Minibinder design against an Enterococcus AraC effector-binding domain-containing protein

Target sequence: MDITFTTIPPKKIIGLAITTCLEKDSEVTSQLWRNFINRKATIQNQLNQNSLSVKVTDTQFSFKDSKSSYQKWAAVEVFDFYNIEKPLASTTLAGGQYAVFTFKGPAQNFPTIFFKVINDSLPQSGYQIDLNREQFEVLDVNYHPYDINAQEEVWIPIK

Starting binder, 83 residues: MELTEEEKEKRKEFLKAYKPLRKEFFELFPDDLTEDDVFGDDDDDDDLVGEFFYILVEATNRGVPKAKYILDRFKQAIKELKQ

Structure prediction before any mutation:
């Protein structure tokens, strides 16, 4: 698996956001995406056709605490914040230095590969995950998690 | 810092539920990844419980067969630990 290290400018996004935790995540995530998909076409100034799955954490977040809070977004990147209609929201992802890789199924392997990257690959390269910046995944228009050929681009903020 | 005797007993009951669920999840994919690939061979189950929770949540959100069933049983075990 090839990991690329890169630095990017801030990204403007429009989408829907929720606050959740590990205990509640599986109860709310599908509804977030159903609600967003129904509204995606109303967002005008989209940079491309990809969707972003965004997690926003801070230094208080811990994988060891299932009630630790984080924000999730279903969103698209935009050129500007033109004509945003509620319940859509906007924010600017900070940008900065990222570790990037493409994940190709099967879906059960994603979280294991994610932990191997943050616990092994990043430290071996002299980095660690930066929980103060947003992590995100880029999903193309053909993305479907059940598709054996499904793939996604994974962006991990590093420091 | 030290757990009470009641807390030690509750953790013992939790591990009886947790360990089989962890094994059940990885046995769904016998030729892919193993428990050792993810958790190694150390007996540090308390440190890895949150990682397993994250694994189950991500697998469930991605539609992995039977992951939601295992997640729901895992949540029940955590709920019983706290009672």
């Amino acid at each position: 698996m090839d990991i690329t290290f890169t630095t990017i400018p801030p990204k403007k996004i429009i989408g829907l956001a929720i606050t959740t935790c590990l205990e509640k995540d599986s109860e709310v995530t599908s509804q977030l995406w159903r609600n967003f998909i129904n509204r995606k076409a109303t967002i005008q100034n989209q940079l491309n056709q990809n969707s972003l799955s965004v997690k926003v954490t801070d230094t208080q977040f811990s994988f060891k605490d299932s009630k630790s809070s984080y924000q999730k977004w279903a969103a698209v990147e935009v050129f500007d914040f033109y004509n945003i209609e509620k319940p859509l929201a906007s924010t600017t992802l900070a940008g900065g230095q990222y570790a990037v890789f493409t994940f190709k199924g099967p879906a059960q392997n994603f979280p294991t590969i994610f932990f191997k990257v943050i616990n092994d690959s990043l430290p071996q390269s002299g980095y660690q995950i930066d929980l103060n910046r947003e992590q995100f995944e880029v999903l193309d228009v053909n993305y479907h998690p059940y598709d054996i050929n499904a793939q996604e681009e994974v962006w991990i903020p590093i420091k | 810092m030290e757990l009470t005797e009641e807390e030690k007993e509750k953790r013992k009951e939790f591990l009886k539920a947790y360990k089989p669920l962890r094994k059940e999840f990885f046995e769904l994919f016998p030729d892919d990844l193993t428990e050792d690939d993810v958790f190694g061979d150390d007996d540090d189950d308390d440190d890895l419980v949150g990682e397993f929770f994250y694994i189950l949540v991500e697998a469930t959100n991605r539609g992995v067969p039977k992951a939601k069933y295992i997640l729901d049983r895992f949540k029940q075990a955590i709920k019983e630990l706290k009672q």

The target site has a hydrophobic patch (Leu22, Phe63, Phe110, Pro111, Phe115) bordered by charged residues, including Asp25, Lys64, Glu137 and Glu152. The binder lays helix 3 across it. All structures and shifts in binding described here come from computation, with nothing measured. Each candidate is compared with the parent sequence, the best design up to that point.

1. V57L is expected to be a much weaker binder. Val57, in the binder's helix 3, rests against the target's Leu22 and Asp25. With leucine, no reliable complex is predicted, which suggests little room for a longer side chain.

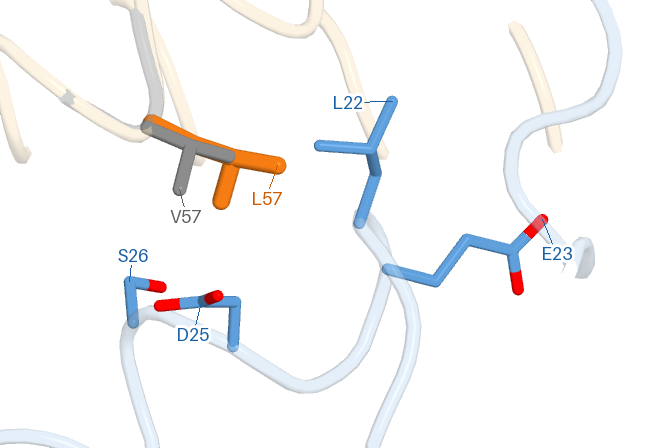
V57L overlaid on the parent's pose near target Leu22 and Asp25, with the old side chain gray, the new one orange and target residues blue. Dashes in these pictures mark polar contacts in a single prediction; some don't hold up in repeat predictions, and the text doesn't count them.

2. F29L leaves predicted affinity about level, and the parent stays. This binder loop residue meets the target's Gln108 as either phenylalanine or leucine, so the ring seems dispensable. Binder Asp32 loses its hydrogen bond to Gln108 at no apparent net cost.

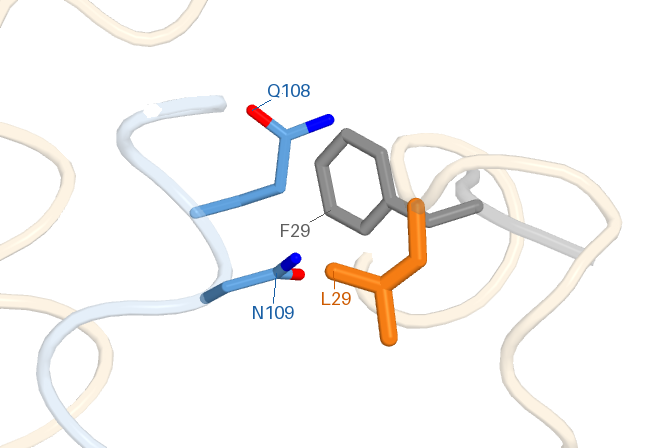
F29L beside target Gln108 and Asn109.

3. Y54W/I55M outperforms in silico and becomes the parent. In helix 3, Trp54 gives up the tyrosine's hydrogen bond to target Lys55, keeps its hydrophobic contacts and also reaches target Phe110 and Pro111. Met55 retains target Pro111 but leaves Phe115. The larger ring plausibly fills the patch better, though the two changes are not separated.

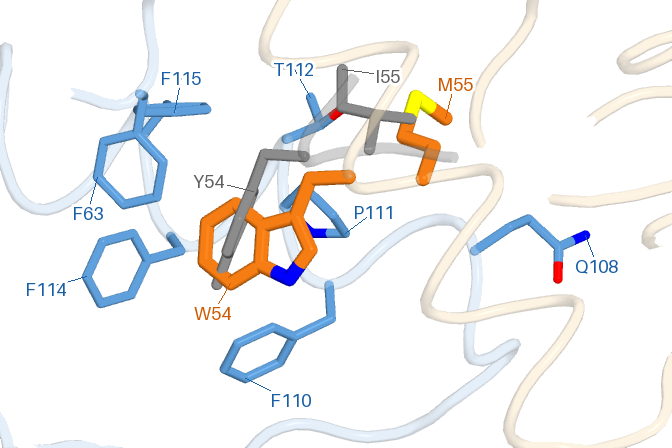
Y54W/I55M among target Phe63, Phe110, Pro111, Phe114 and Phe115.

4. F29V raises predicted affinity and is carried forward. Valine only grazes target Gln108, but binder Phe25, Pro30 and Leu33 gain contacts with target Pro111, Asn109 and Ile113, respectively. A residue smaller than phenylalanine or leucine may let the loop settle closer.

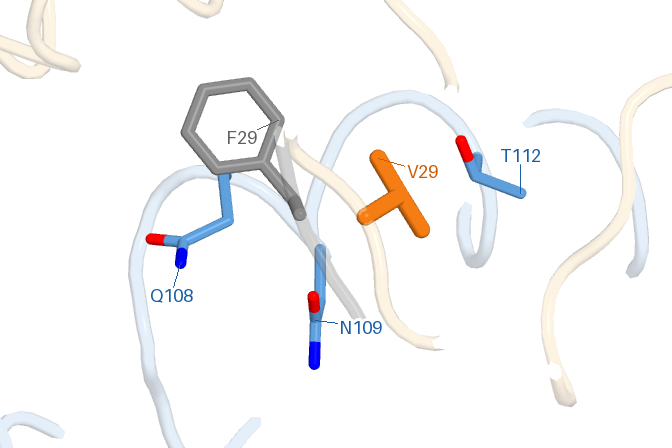
F29V near target Gln108, Asn109 and Thr112, with the old binder overlaid on the new pose.

5. L71A is expected to hurt and is dropped. Leu71, in helix 4, only brushes target Ser26, and alanine makes no lasting contact. Nearby, binder Lys75 loses its salt bridge to target Glu27, so the leucine may help hold helix 4 in position.

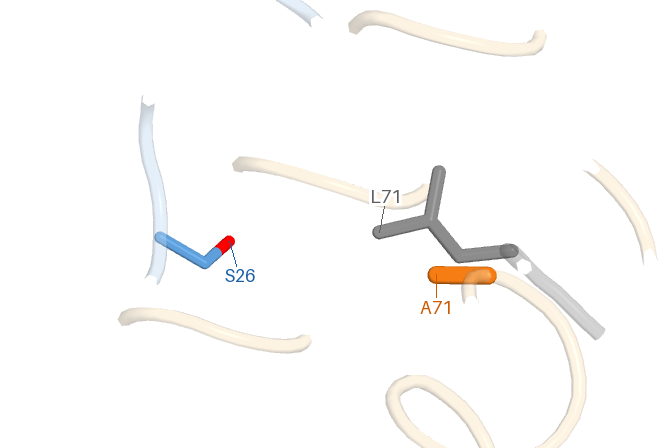
L71A near target Ser26.

6. D37N/A59Y underperforms the parent in silico. In helix 2, neutral Asn37 forfeits the aspartate's salt bridge to target Lys116. In helix 3, Tyr59 reaches target Pro111 and Phe115 and hydrogen-bonds to Thr112, but the binder moves and its Phe25 and Pro30 lose their earlier partners. Either the lost charge or the added bulk could be responsible.

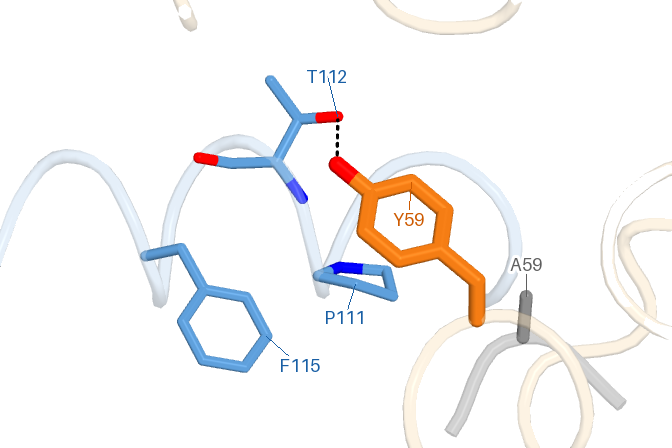
A59Y with target Pro111, Thr112 and Phe115.

7. With G50S/L71K, predicted affinity is far lower, so neither is kept. Ser50, in helix 3, touches target Lys64, while binder Asp46 loses that contact. Lys71 skims target Ser26 much as leucine does. The contacts do not explain so large a drop, though both replacements of Leu71 occur in poorer candidates.

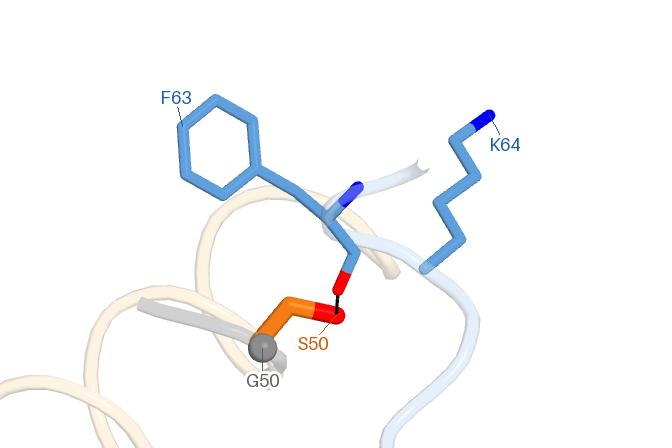
G50S beside target Phe63 and Lys64.

8. E58M performs like the parent in silico and is not adopted. Glu58, in helix 3, forms a salt bridge with target Lys55 but sits near the like-charged Glu137. Methionine trades both for hydrophobic contact with target Phe110, Phe114 and Phe115, and the effects appear to cancel.

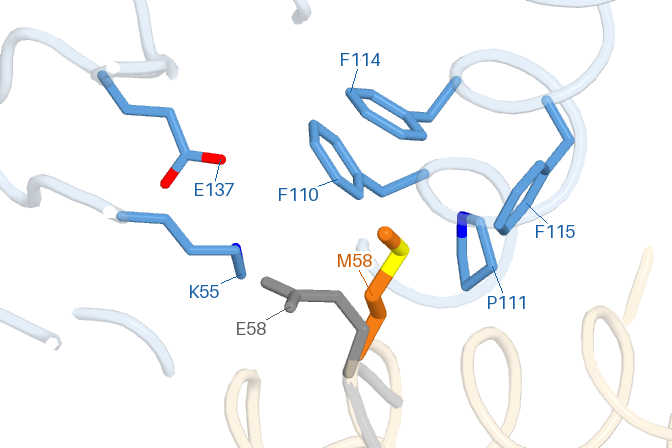
E58M among target Lys55, Phe110, Pro111, Phe114, Phe115 and Glu137.

9. E51D/R62Q is expected to hurt badly and is discarded. In the parent's helix 3, Glu51 lies against target Phe115 and hydrogen-bonds to Asn119, while Arg62 forms salt bridges with target Glu137 and Glu152. The candidate yields no dependable pose. Removing a positive charge from this acidic spot is a plausible cause, but the shorter Asp51 may contribute.

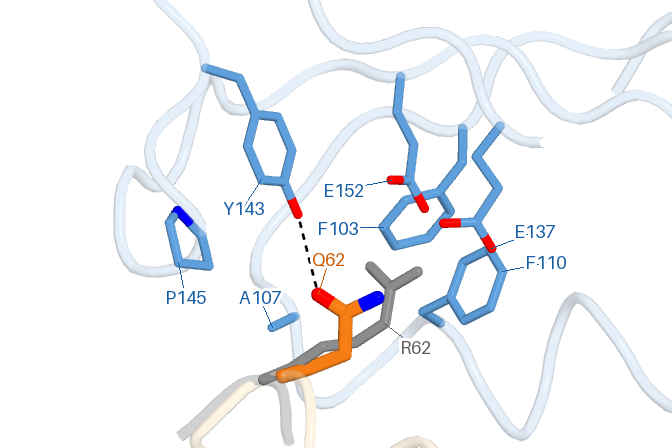
R62Q near target Phe110, Glu137 and Glu152.

10. D46E makes no clear difference to predicted affinity, and the parent stays. Asp46, in helix 3, touches target Lys64, whereas the longer glutamate hardly does. That contact appears to matter little.

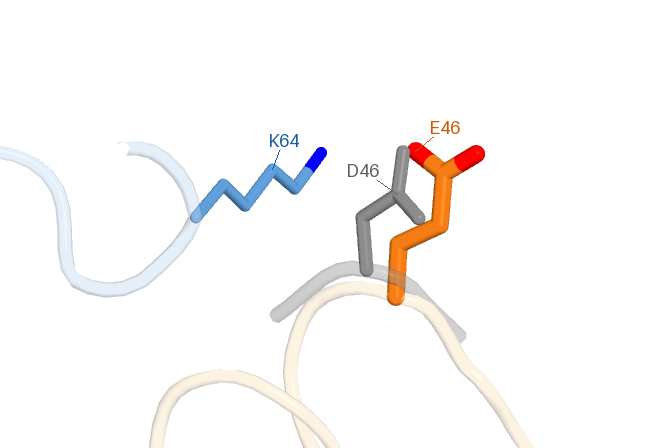
D46E next to target Lys64.

11. V57F underperforms heavily in silico and is set aside. The parent's Val57 sits against target Asp25, and phenylalanine, like leucine, leaves no credible model of the complex. Both results point to a tight space that suits a compact side chain.

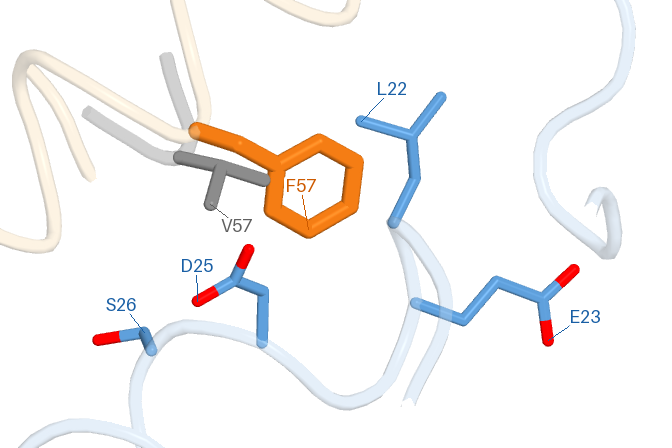
V57F near target Leu22, Glu23, Asp25 and Ser26.

12. G50M is expected to be a stronger binder and becomes the parent. Glycine scarcely touches target Leu22 and Phe63, while methionine extends along the target loop at Lys64 and Ser66. Binder Trp54 gains a hydrogen bond to the Phe63 backbone, although binder Glu58 loses its salt bridge to target Lys55. Methionine probably fills a gap, and it generally favors a helix more than glycine does.

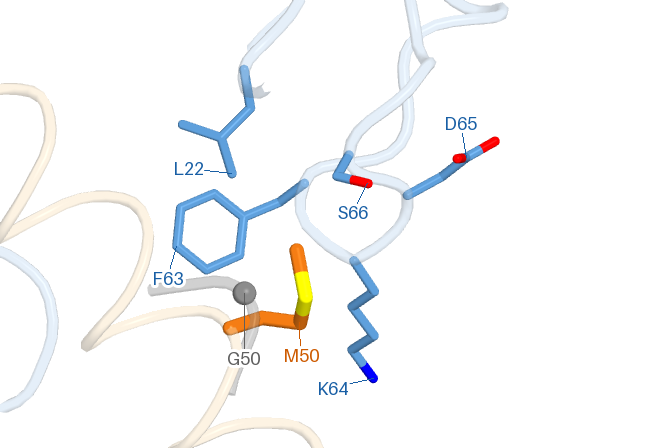
G50M beside target Phe63, Lys64 and Ser66.

13. Predicted affinity falls sharply with A59M/R62S, which is not kept. Ser62 lacks the arginine's contact with target Phe110 and its salt bridges to Glu137 and Glu152. The binder repositions, and both new residues meet target Gln108. This again suggests that Arg62 is an anchor, but extra bulk at position 59 could also be at fault.

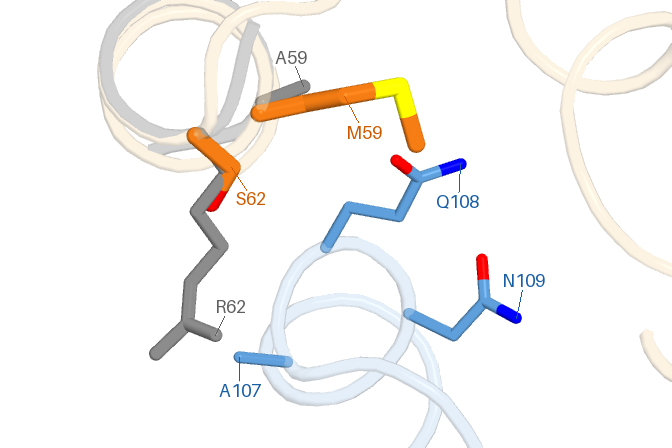
A59M/R62S near target Ala107, Gln108 and Asn109, with the old binder overlaid on the new pose.

14. V64K is expected to be a weaker binder, so valine stays. In the loop after helix 3, Val64 rests on target Ala107 and Gln108, and lysine keeps only Gln108. Binder Trp54 also loses its hydrogen bond to the target backbone. A compact nonpolar group seems to seat this edge better than a long charged one.

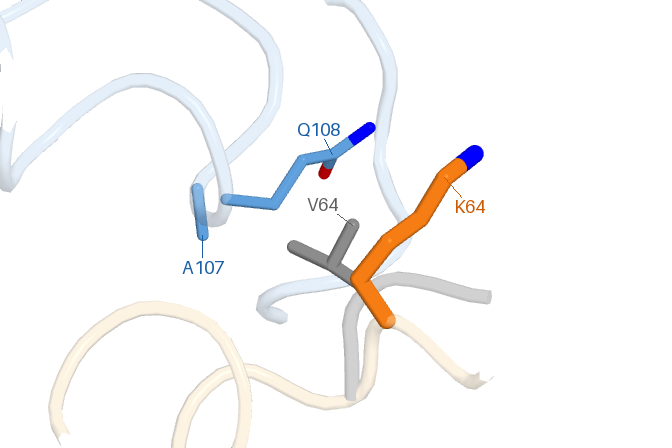
V64K beside target Ala107 and Gln108.

15. Y18F/W54F lowers predicted affinity and is dropped. Position 18, in helix 1, has no lasting target contact either way. Phe54 keeps target Leu22 and Phe115 but loses Phe61, Phe63, Tyr70 and the backbone hydrogen bond, which its ring cannot donate. That makes W54F the likelier cause, though it is not tested alone.

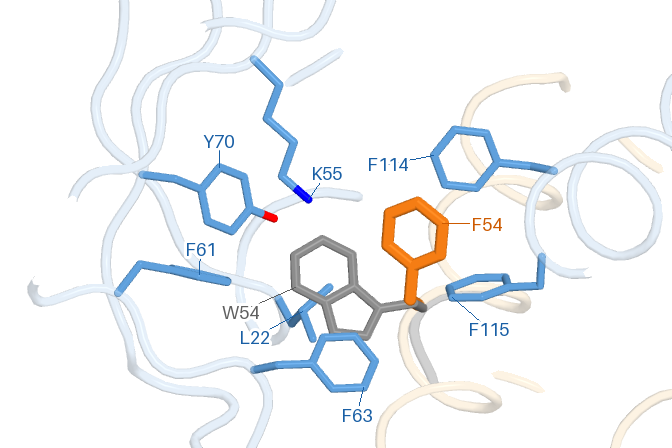
W54F among target Leu22, Phe61, Phe63, Tyr70 and Phe115.

16. E51I/P65L comes out roughly even in silico, and the parent stays. Ile51 exchanges the glutamate's hydrogen bond to target Asn119 for contact with Phe63, while keeping Phe115. Binder loop position 65 stays clear of the target. Added nonpolar contact may offset the lost bond.

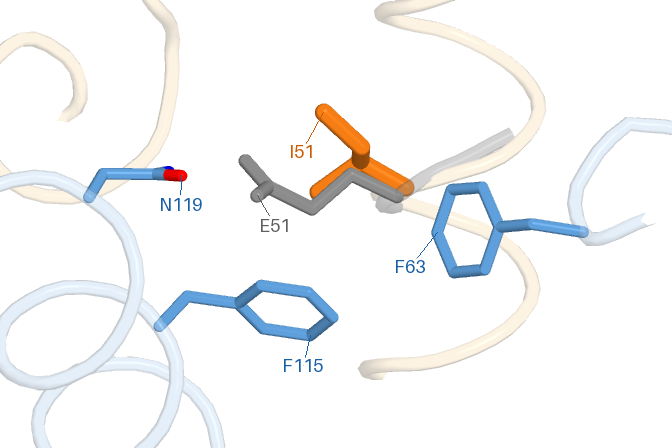
E51I with target Phe63, Phe115 and Asn119.

The best design is candidate 12, which carries F29V/G50M/Y54W/I55M. It is predicted to bind far more strongly than the starting design, with a confidently modelled interface.

Final sequence: MELTEEEKEKRKEFLKAYKPLRKEFFELVPDDLTEDDVFGDDDDDDDLVMEFFWMLVEATNRGVPKAKYILDRFKQAIKELKQ

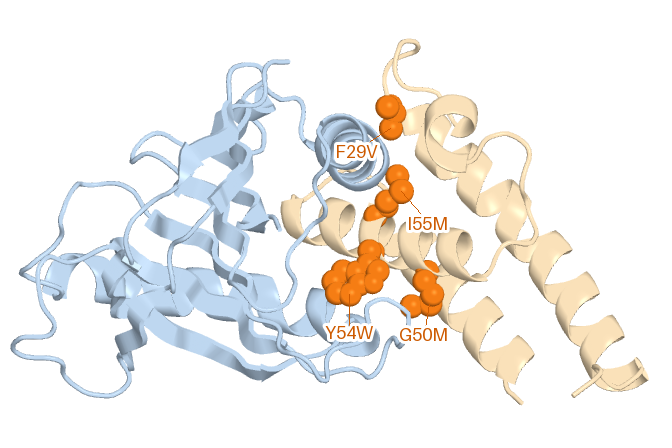
The final complex, with the target pale blue, the binder pale orange and side chains that differ from the start as orange spheres.

The predictions favor a binder whose helix 3 fills the hydrophobic patch and complements its charged rim. Position 54 does best with tryptophan, which reaches target Leu22, Phe63 and Phe115 and can donate a hydrogen bond. It is flanked by Met50 along the target's Lys64 loop and Met55 against target Pro111 and Phe115, although Met55 is never tested alone. Arg62 appears to supply the positive charge that target Glu137 and Glu152 call for, on evidence from paired changes. Binder Asp47 and Lys75 add salt bridges to target Lys64 and Glu27.

The models also prefer valine at binder positions 29, 57 and 64, and leucine at 71, while positions 46, 51 and 58 tolerate some variation. They argue most clearly against enlarging Val57, and also against lysine at 64, shrinking Leu71 and, less certainly, replacing Arg62, shrinking Trp54 or adding bulk at Ala59.